Reading antibody substitutions against a TfoX N-terminal domain-containing protein

The target, a TfoX N-terminal domain-containing protein from unclassified Armatimonadota: MPNDKAQIEAWMAQMNAHTPVRTRAMFGGHGFYAGDIFFALADDNHLYFKVDDSNRADFESHGMEPFVPWPGAAPMGYYPLPTAILNDPEELGVWMDAAIAVAEANKKPARPRKKKA

The starting antibody Fv: VH: EVQLVESGGGVVQPGRSLRLSCAASGFTSSYYFDHWVRQAPGKGLEWVAVIISSTGDKYYADSVKGRFTISRDNSKSTLYLQMNNLRAEDTAVYYCARLDFTGGEIDFPSFAQLDYWGQGTLVTVSS VL: QSVLTQPPSVSAAPGQKVTISCSGSSSNIGGGYVSWYQQLPGTAPKLLIYDNNQRSSGIPDRFSGSKSGTSATLGITGLQTGDEADYYCGTTDSSLDAIVFGGGTKLTVL

The predicted pose of the binder on its target:
């Protein structure tokens, strides 16, 4: 679903207060990048950060569950950012740095592809 | 074996309508982007439209907005392109193509990746 | 007129190397991942390179891709006569909310 433009602008302002972030819109969604590192996404006016084993406990301790893009799909490596963290500039910076590090460490060349069955 | 097969091409007069179909088989993912891409004789590739499987959201190239409608019938695993008010410049081979998200990863920079292509169907708009 | 710019043609002898350039802008190549497609005469396009530099399944390692800034490059070494084809770059364009392609490059192996 499309994101509200004013909401995207607000998140961009909050994140850019910590480190340079750019956003890229495509087909109704938004990706967020530190340099070339895709560390966060927005869908249907919800902001999600990249997660792996190194930072998952932080999100789970706030009751967050992984992003599932449609019913029955495997959970993705993104969790909703807790509102309490978003509204705390120092904590937001810490969680951004962790998500950027996760995304940088787990940047893979490709998703598995099925060619010729 | 995965496969995309287009049909419905033919010769039509300007101002008329035509509906193209693309039958998909062998795919297991329920999250994918289905596209139409066309190629005028002797020319390059031109993206036409996309439909997103999960939301049904649709996007069009400016050259076809208001005249073409992309759609799916999920019960038939079939993609459609309804082409209205056809013009000579719509003459092309029309390909369906799919970006298939096996493994569930989403990355916005990858949304232009067209993993699978059909063999195309020719539409000729001629008076 | 294509949004991405490619040379109309390139040529080299069998066994040689060629590169094919693809130039765009910050709204397309600069922010997105580049794919390359091979179209052999009389056939549908086939995905060759994805995510800037990843080979599709079954594509030999003499095909390579790279991206720098708003430009991308397809490299082909050890040219064979079977490599004669049209080659297209493609990516997303965030300002157009669309997929865009280069105009295509005809490779001739002499």
């Amino acid at each position: 679903m499309p994101n509200d433009k004013a909401q995207i602008e607000a998140w961009m302002a909050q994140m850019n207060a910590h480190t340079p972030v750019r956003t890229r819109a495509m087909f109704g969604g938004h990706g967020f990048y530190a340099g070339d590192i895709f560390f966060a996404l927005a869908d249907d006016n919800h902001l999600y950060f990249k997660v792996d084993d190194s930072n998952r406990a932080d999100f789970e301790s706030h009751g967050m569950e992984p992003f599932v893009p449609w019913p029955g799909a495997a959970p993705m490596g993104y969790y909703p950012l807790p509102t309490a963290i978003l509204n705390d500039p120092e904590e937001l910076g810490v969680w951004m740095d962790a998500a950027i590090a996760v995304a940088e460490a787990n940047k893979k060349p490709a998703r598995p592809r099925k060619k010729k069955a | 074996e995965v496969q995309l097969v287009e049909s419905g091409g033919g010769v039509v007069q300007p101002g008329r309508s035509l509906r193209l179909s693309c039958a998909a088989s062998g795919f297991t993912s329920s999250y994918y982007f289905d596209h139409w891409v066309r190629q005028a004789p002797g020319k390059g590739l031109e993206w036409v439209a996309v439909i997103i499987s999960s939301t049904g959201d649709k996007y069009y190239a400016d050259s076809v907005k208001g005249r073409f409608t992309i759609s799916r019938d999920n019960s038939k695993s079939t993609l459609y392109l309804q082409m209205n008010n056809l013009r000579a410049e719509d003459t092309a081979v029309y390909y369906c193509a799919r970006l298939d998200f096996t493994g569930g990863e989403i990355d916005f920079p990858s949304f232009a990746q067209l993993d699978y292509w059909g063999q195309g169907t020719l539409v000729t708009v001629s008076s | 007129q294509s949004v991405l710019t490619q040379p109309p043609s390139v040529s080299a002898a069998p066994g040689q190397k060629v590169t094919i350039s693809c130039s765009g802008s910050s709204s397309n190549i600069g922010g997105g991942y580049v794919s390359w497609y091979q179209q052999l005469p009389g056939t549908a396009p086939k995905l060759l390179i994805y995510d800037n530099n990843q080979r599709s399944s079954g594509i030999p390692d003499r095909f390579s891709g790279s991206k720098s800034g708003t430009s991308a490059t397809l490299g082909i070494t050890g040219l064979q006569t079977g490599d004669e084809a049209d080659y297209y770059c493609g990516t997303t364009d965030s300002s157009l909310d669309a997929i865009v392609f280069g105009g295509g490059t005809k490779l001739t192996v002499l």

Numbering is sequential along each chain. Antibody residues carry a VH or VL label, and unlabelled residues belong to the target. Nothing here is measured in a lab: structures are predicted, and outcomes are computed from them.

The site is a sheet edged by loops. Initially CDR-H3 lies across Y33 and F38, both chains surround F27, VL hydrogen-bonds to R24, and CDR-H1 rests on W70. A basic tail, including R111 and R113, runs alongside. Each candidate is compared with the template, the best design so far.

Candidate 1 changes VH Y to K at position 59 and VH D to G at position 107, and computed binding falls sharply. VH Y59 had packed on F27 and hydrogen-bonded to its backbone, while VH D107 lay against F38. The candidate has no reliable modelled pose, and either substitution could be responsible. The template stays.

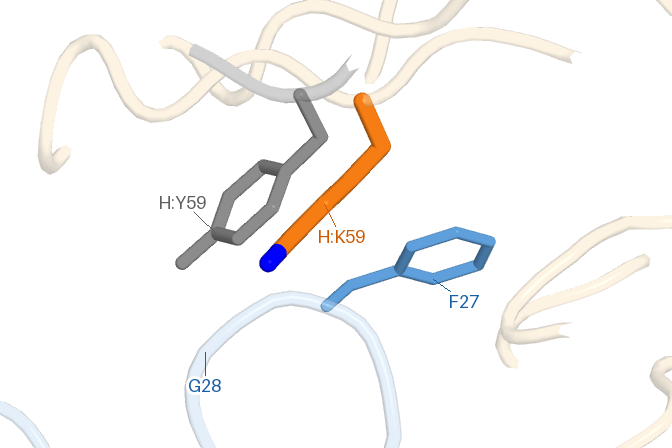
VH Y to K at position 59 near F27 and G28, with the old side chain gray, the new one orange and target residues blue. Only one of the repeated predictions is pictured each time, with dashes for its possible hydrogen bonds; the text goes by what most predictions agree on, which may be fewer bonds.

Candidate 2, with VL S to R at position 26 and VL Y to N at position 50, performs about like the template in silico. VL position 26 loses its faint contact with R24, and framework VL N50 only grazes R113, where tyrosine had packed. The pose shifts and VH F111 leaves F27, so these contacts seem dispensable here. Neither substitution is kept.

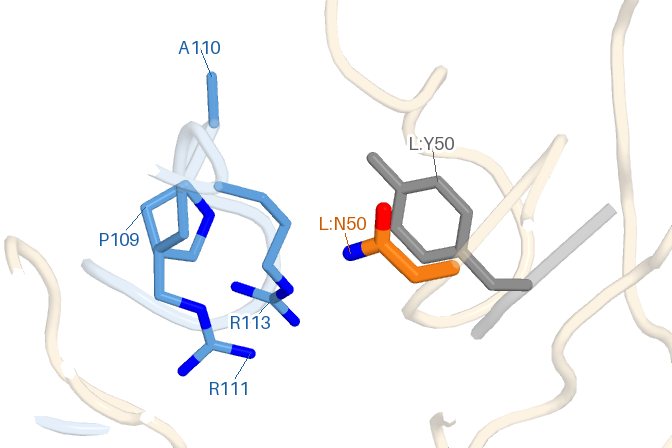
VL Y to N at position 50, with target residues P109, A110, R111 and R113.

Candidate 3 makes one substitution in CDR-H3, VH G to L at position 104, and is predicted to stabilize the complex. Glycine only brushed M76, whereas leucine packs on R113, plausibly along arginine's hydrocarbon stem. VH D107 also gains a hydrogen bond to Y33, and VH Y31 reaches G72 and A73. This becomes the template.

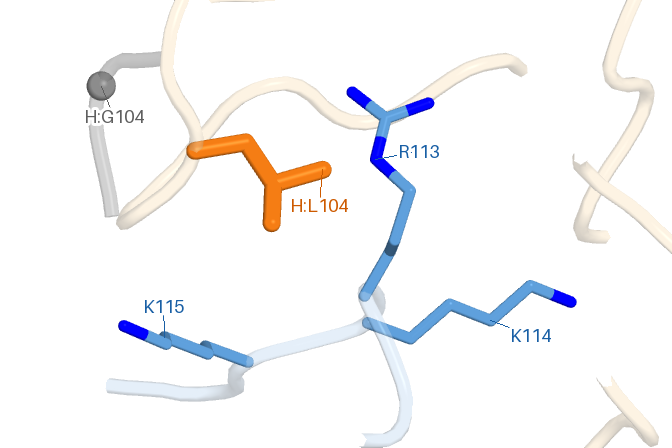
VH G to L at position 104 near R113, K114 and K115, with the old binder overlaid on the new pose.

Candidate 4 combines VH L to D at position 104 with VH P to R at position 109, and computed binding rises greatly. VH D104 trades packing on R113 for a salt bridge to R111. VH R109 keeps proline's contact with Y33 and adds a salt bridge and a hydrogen bond to D36. Each new charge meets its opposite, which probably explains the gain, though their shares cannot be separated. Both carry forward.

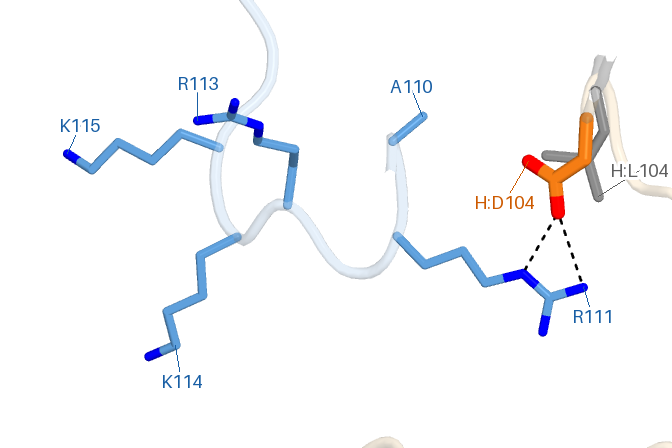
VH L to D at position 104, with A110, R111, R113, K114 and K115.

Candidate 5 changes VH D to N at position 100, VH D to E at position 104, VL Y to F at position 50 and VL S to R at position 94. It underperforms badly in silico. VH E104 keeps the charge but loses the R111 bridge, and VL R94 puts a positive charge beside R24, where serine had packed. Both are plausible causes. VL F50 loses light contacts with R111 and P112, and VH position 100 has no steady contact either way. The template stands.

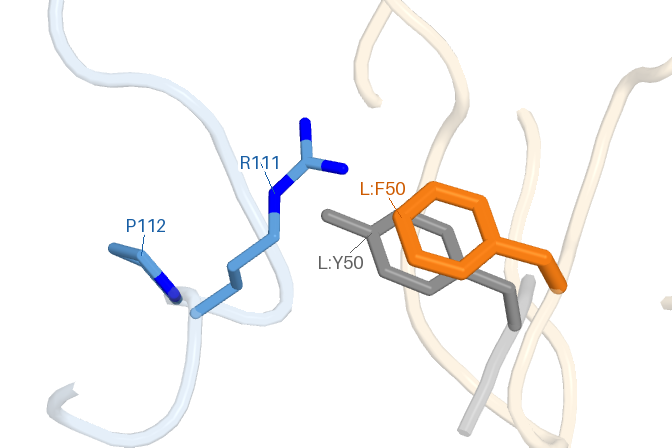
VL Y to F at position 50, beside R111 and P112.

Candidate 6, VL T to S at position 92 in CDR-L3, leaves computed binding essentially unchanged. Serine preserves the hydrogen bonds to R24 and the packing on M26, suggesting that threonine's methyl group adds little. It is not adopted.

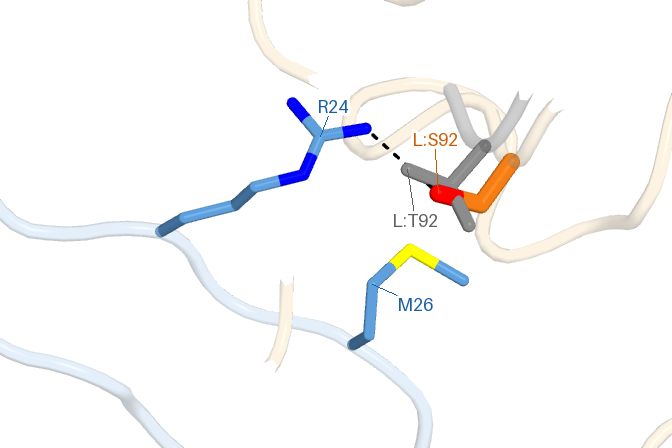
VL T to S at position 92, with R24 and M26.

Candidate 7 brings together VH I to P at position 52, VH L to Q at position 99, VL S to P at position 56 and VL T to S at position 92. It outperforms the template in silico. In CDR-H2, VH P52 packs on W70, where isoleucine had only skimmed F27, and nearby VH D57 gains a hydrogen bond to the M1 backbone. VL P56 just reaches K115, VH Q99 makes no steady contact, and VL S92 behaves as before. Since that serine is neutral alone, the gain probably involves the others, perhaps through proline restraining a loop. All four are kept.

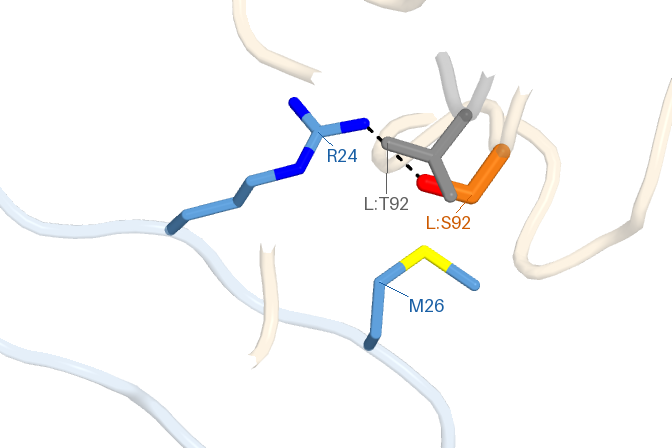
VL T to S at position 92, shown against R24 and M26.

Candidate 8 carries VH Y to L at position 31, VH R to S at position 109, VH D to E at position 115 and VL D to Y at position 97. It is predicted to destabilize the complex severely. VH Y31 had spread over the loop from P69 to M76, while leucine reaches only W70. VH S109 hydrogen-bonds to Y33 but loses D36. VL Y97 packs on A25, giving up aspartate's hydrogen bond to the F27 backbone. VH E115's new contact with R113 apparently cannot offset these losses, and the template is unchanged.

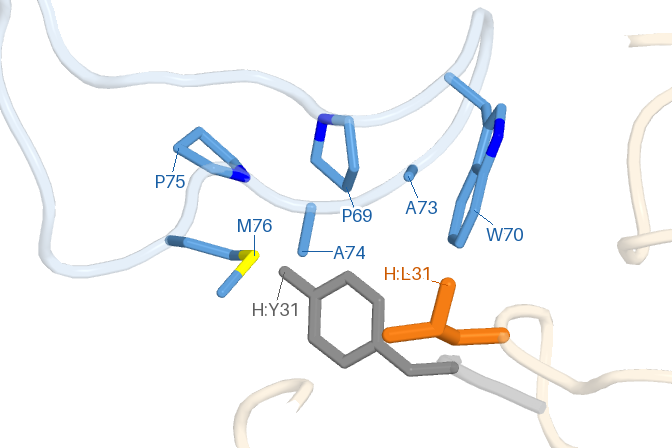
VH Y to L at position 31, with P69, W70, A73, A74, P75 and M76.

Candidate 9 pairs VH F to L at position 111 with VL S to Q at position 94, and computed binding goes up. VH L111 still packs on M26 and F27, so a ring seems unnecessary there. VL Q94 adds a hydrogen bond to R24, without the like charge arginine brought. The pose also shifts, setting VH S30 against P69 with hydrogen bonds to W70 and A74. Either substitution could drive the gain, and both enter the template.

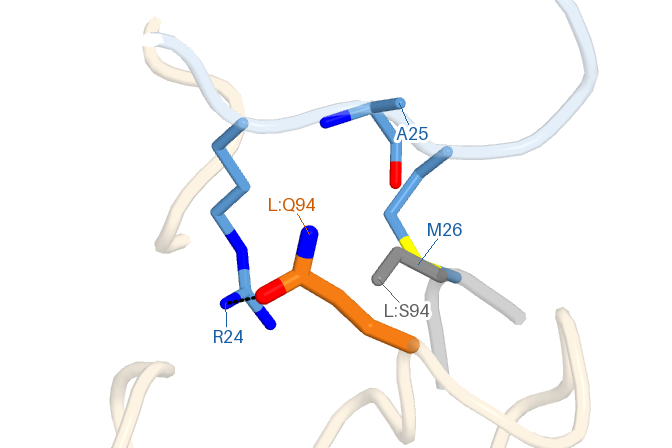
VL S to Q at position 94, with R24, A25 and M26.

Candidate 10, with VH T to S at position 28 and VH S to V at position 53, underperforms in silico. VH position 28 has no steady contact in either form. VH V53 packs on W70, which serine only grazed, but VH S30 loses its contacts with P69, W70 and A74. The added packing may come at the cost of a better loop arrangement. Neither is kept.

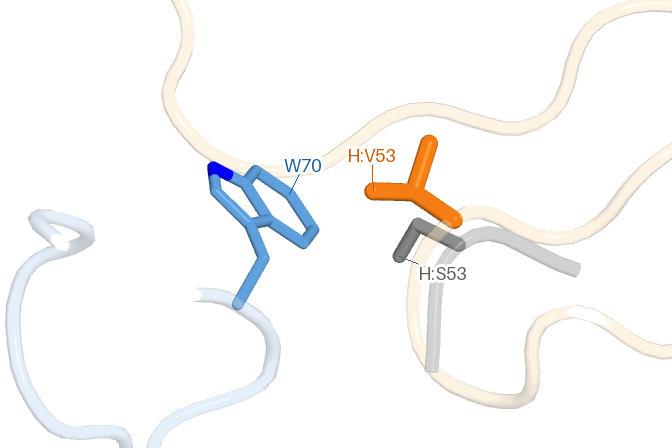
VH S to V at position 53, beside W70.

Candidate 11 changes only VH D to L at position 107, and computed binding drops steeply. The hydrogen bond to Y33 disappears, and leucine finds no steady partner despite the hydrophobic residues nearby. The pose shifts and VH S30 loses contacts. Aspartate probably helps hold CDR-H3 in place, which also fits the result for the glycine-bearing candidate 1. The template stays.

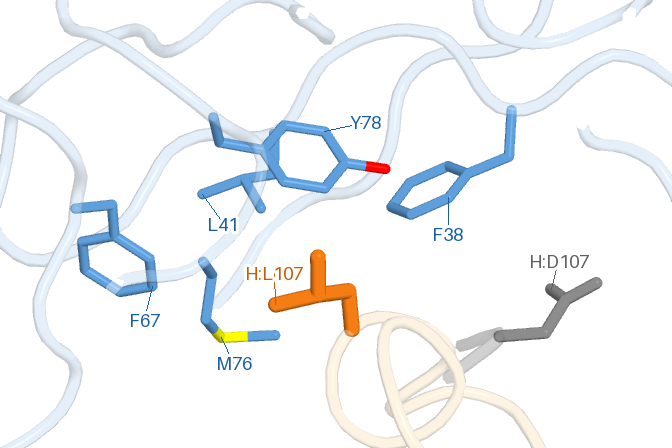
VH D to L at position 107 with F38, L41, F67, M76 and Y78, the old binder overlaid on the new pose.

Candidate 12 introduces VH H to Y at position 35 and VL G to Q at position 31, with no clear predicted effect on stability. VH position 35 remains at the fringe of F27. VL Q31 loses glycine's backbone hydrogen bond to R24, while VH D115 gains a salt bridge to K115, so the changes may cancel. Neither carries forward.

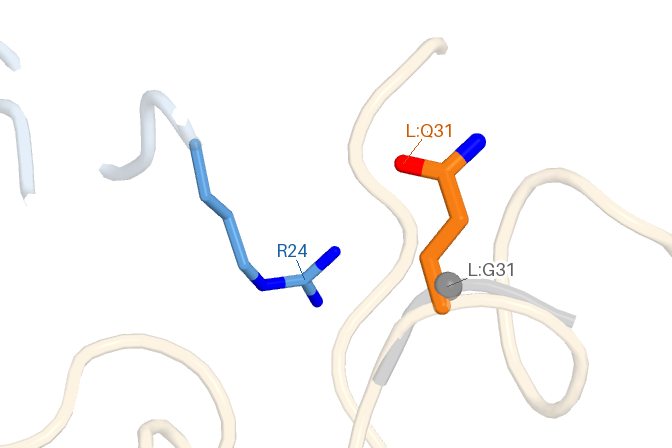
VL G to Q at position 31, beside R24.

Candidate 13 makes VH P to D at position 52 and VH S to A at position 53, and is predicted to destabilize the complex greatly. Only faint contacts, with F27 and W70 respectively, are lost directly, too little to explain the drop. The pose shifts and VH S30 again loses P69, W70 and A74, suggesting an indirect effect through loop shape. The template holds.

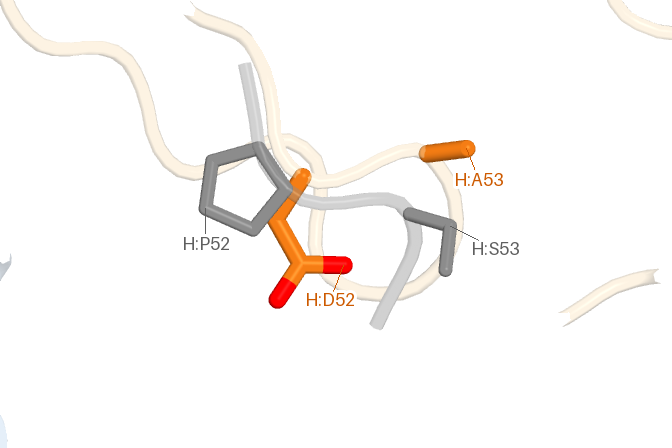
VH P to D at position 52 and VH S to A at position 53, with the old binder overlaid on the new pose and no target residue close enough to draw.

Candidate 14 changes VH S to K at position 29 and VL P to L at position 56, and computed binding goes down. VH S29 had brushed W70 and VL P56 had packed on K114, but neither replacement makes steady contact. VH S30 also leaves M76 and VH I106 leaves F38, hinting at a looser fit overall. Neither is kept.

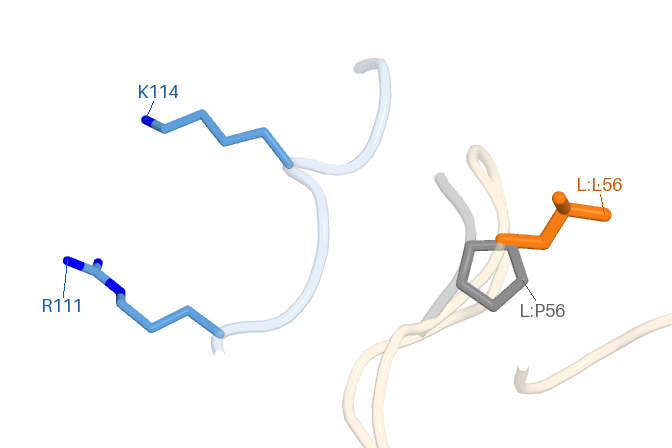
VL P to L at position 56, with R111 and K114.

The best design is candidate 9, which far outperforms the start in silico and has a confidently predicted interface. It carries VH P52, Q99, D104, R109 and L111, and VL P56, S92 and Q94.

Its sequence: VH: EVQLVESGGGVVQPGRSLRLSCAASGFTSSYYFDHWVRQAPGKGLEWVAVIPSSTGDKYYADSVKGRFTISRDNSKSTLYLQMNNLRAEDTAVYYCARQDFTGDEIDFRSLAQLDYWGQGTLVTVSS VL: QSVLTQPPSVSAAPGQKVTISCSGSSSNIGGGYVSWYQQLPGTAPKLLIYDNNQRPSGIPDRFSGSKSGTSATLGITGLQTGDEADYYCGTSDQSLDAIVFGGGTKLTVL

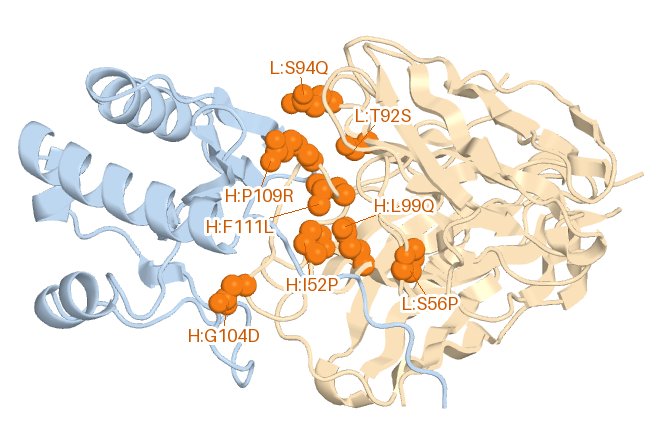
The whole final complex, with the target pale blue, the binder pale orange and side chains differing from the start as orange spheres.

The predictions favor a CDR-H3 that mixes packing with well-placed polar groups. VH I106 and F108 cover F38, VH D107 hydrogen-bonds to Y33, and VH R109 pairs with D36. Aspartate is favored at VH position 104, though it ends up contacting K50, G77 and Y78 instead of R111. Of these positions, only VH 104 and 107 are tested alone.

Around F27, the models favor hydrophobic side chains such as VH W47 and L111, with VH Y59 and VL D97 bonding to its backbone. R24 suits neutral polar partners such as VL S92 and Q94. The loop from P69 to M76 suits VH S30 and aromatic VH Y31, with VH P52 and S53 retained nearby.

The predictions argue most clearly against leucine at VH position 107. Less directly, they disfavor a positive charge facing R24, giving up the D36 salt bridge, and substitutions that pull VH S30 off the target, even when they add packing elsewhere.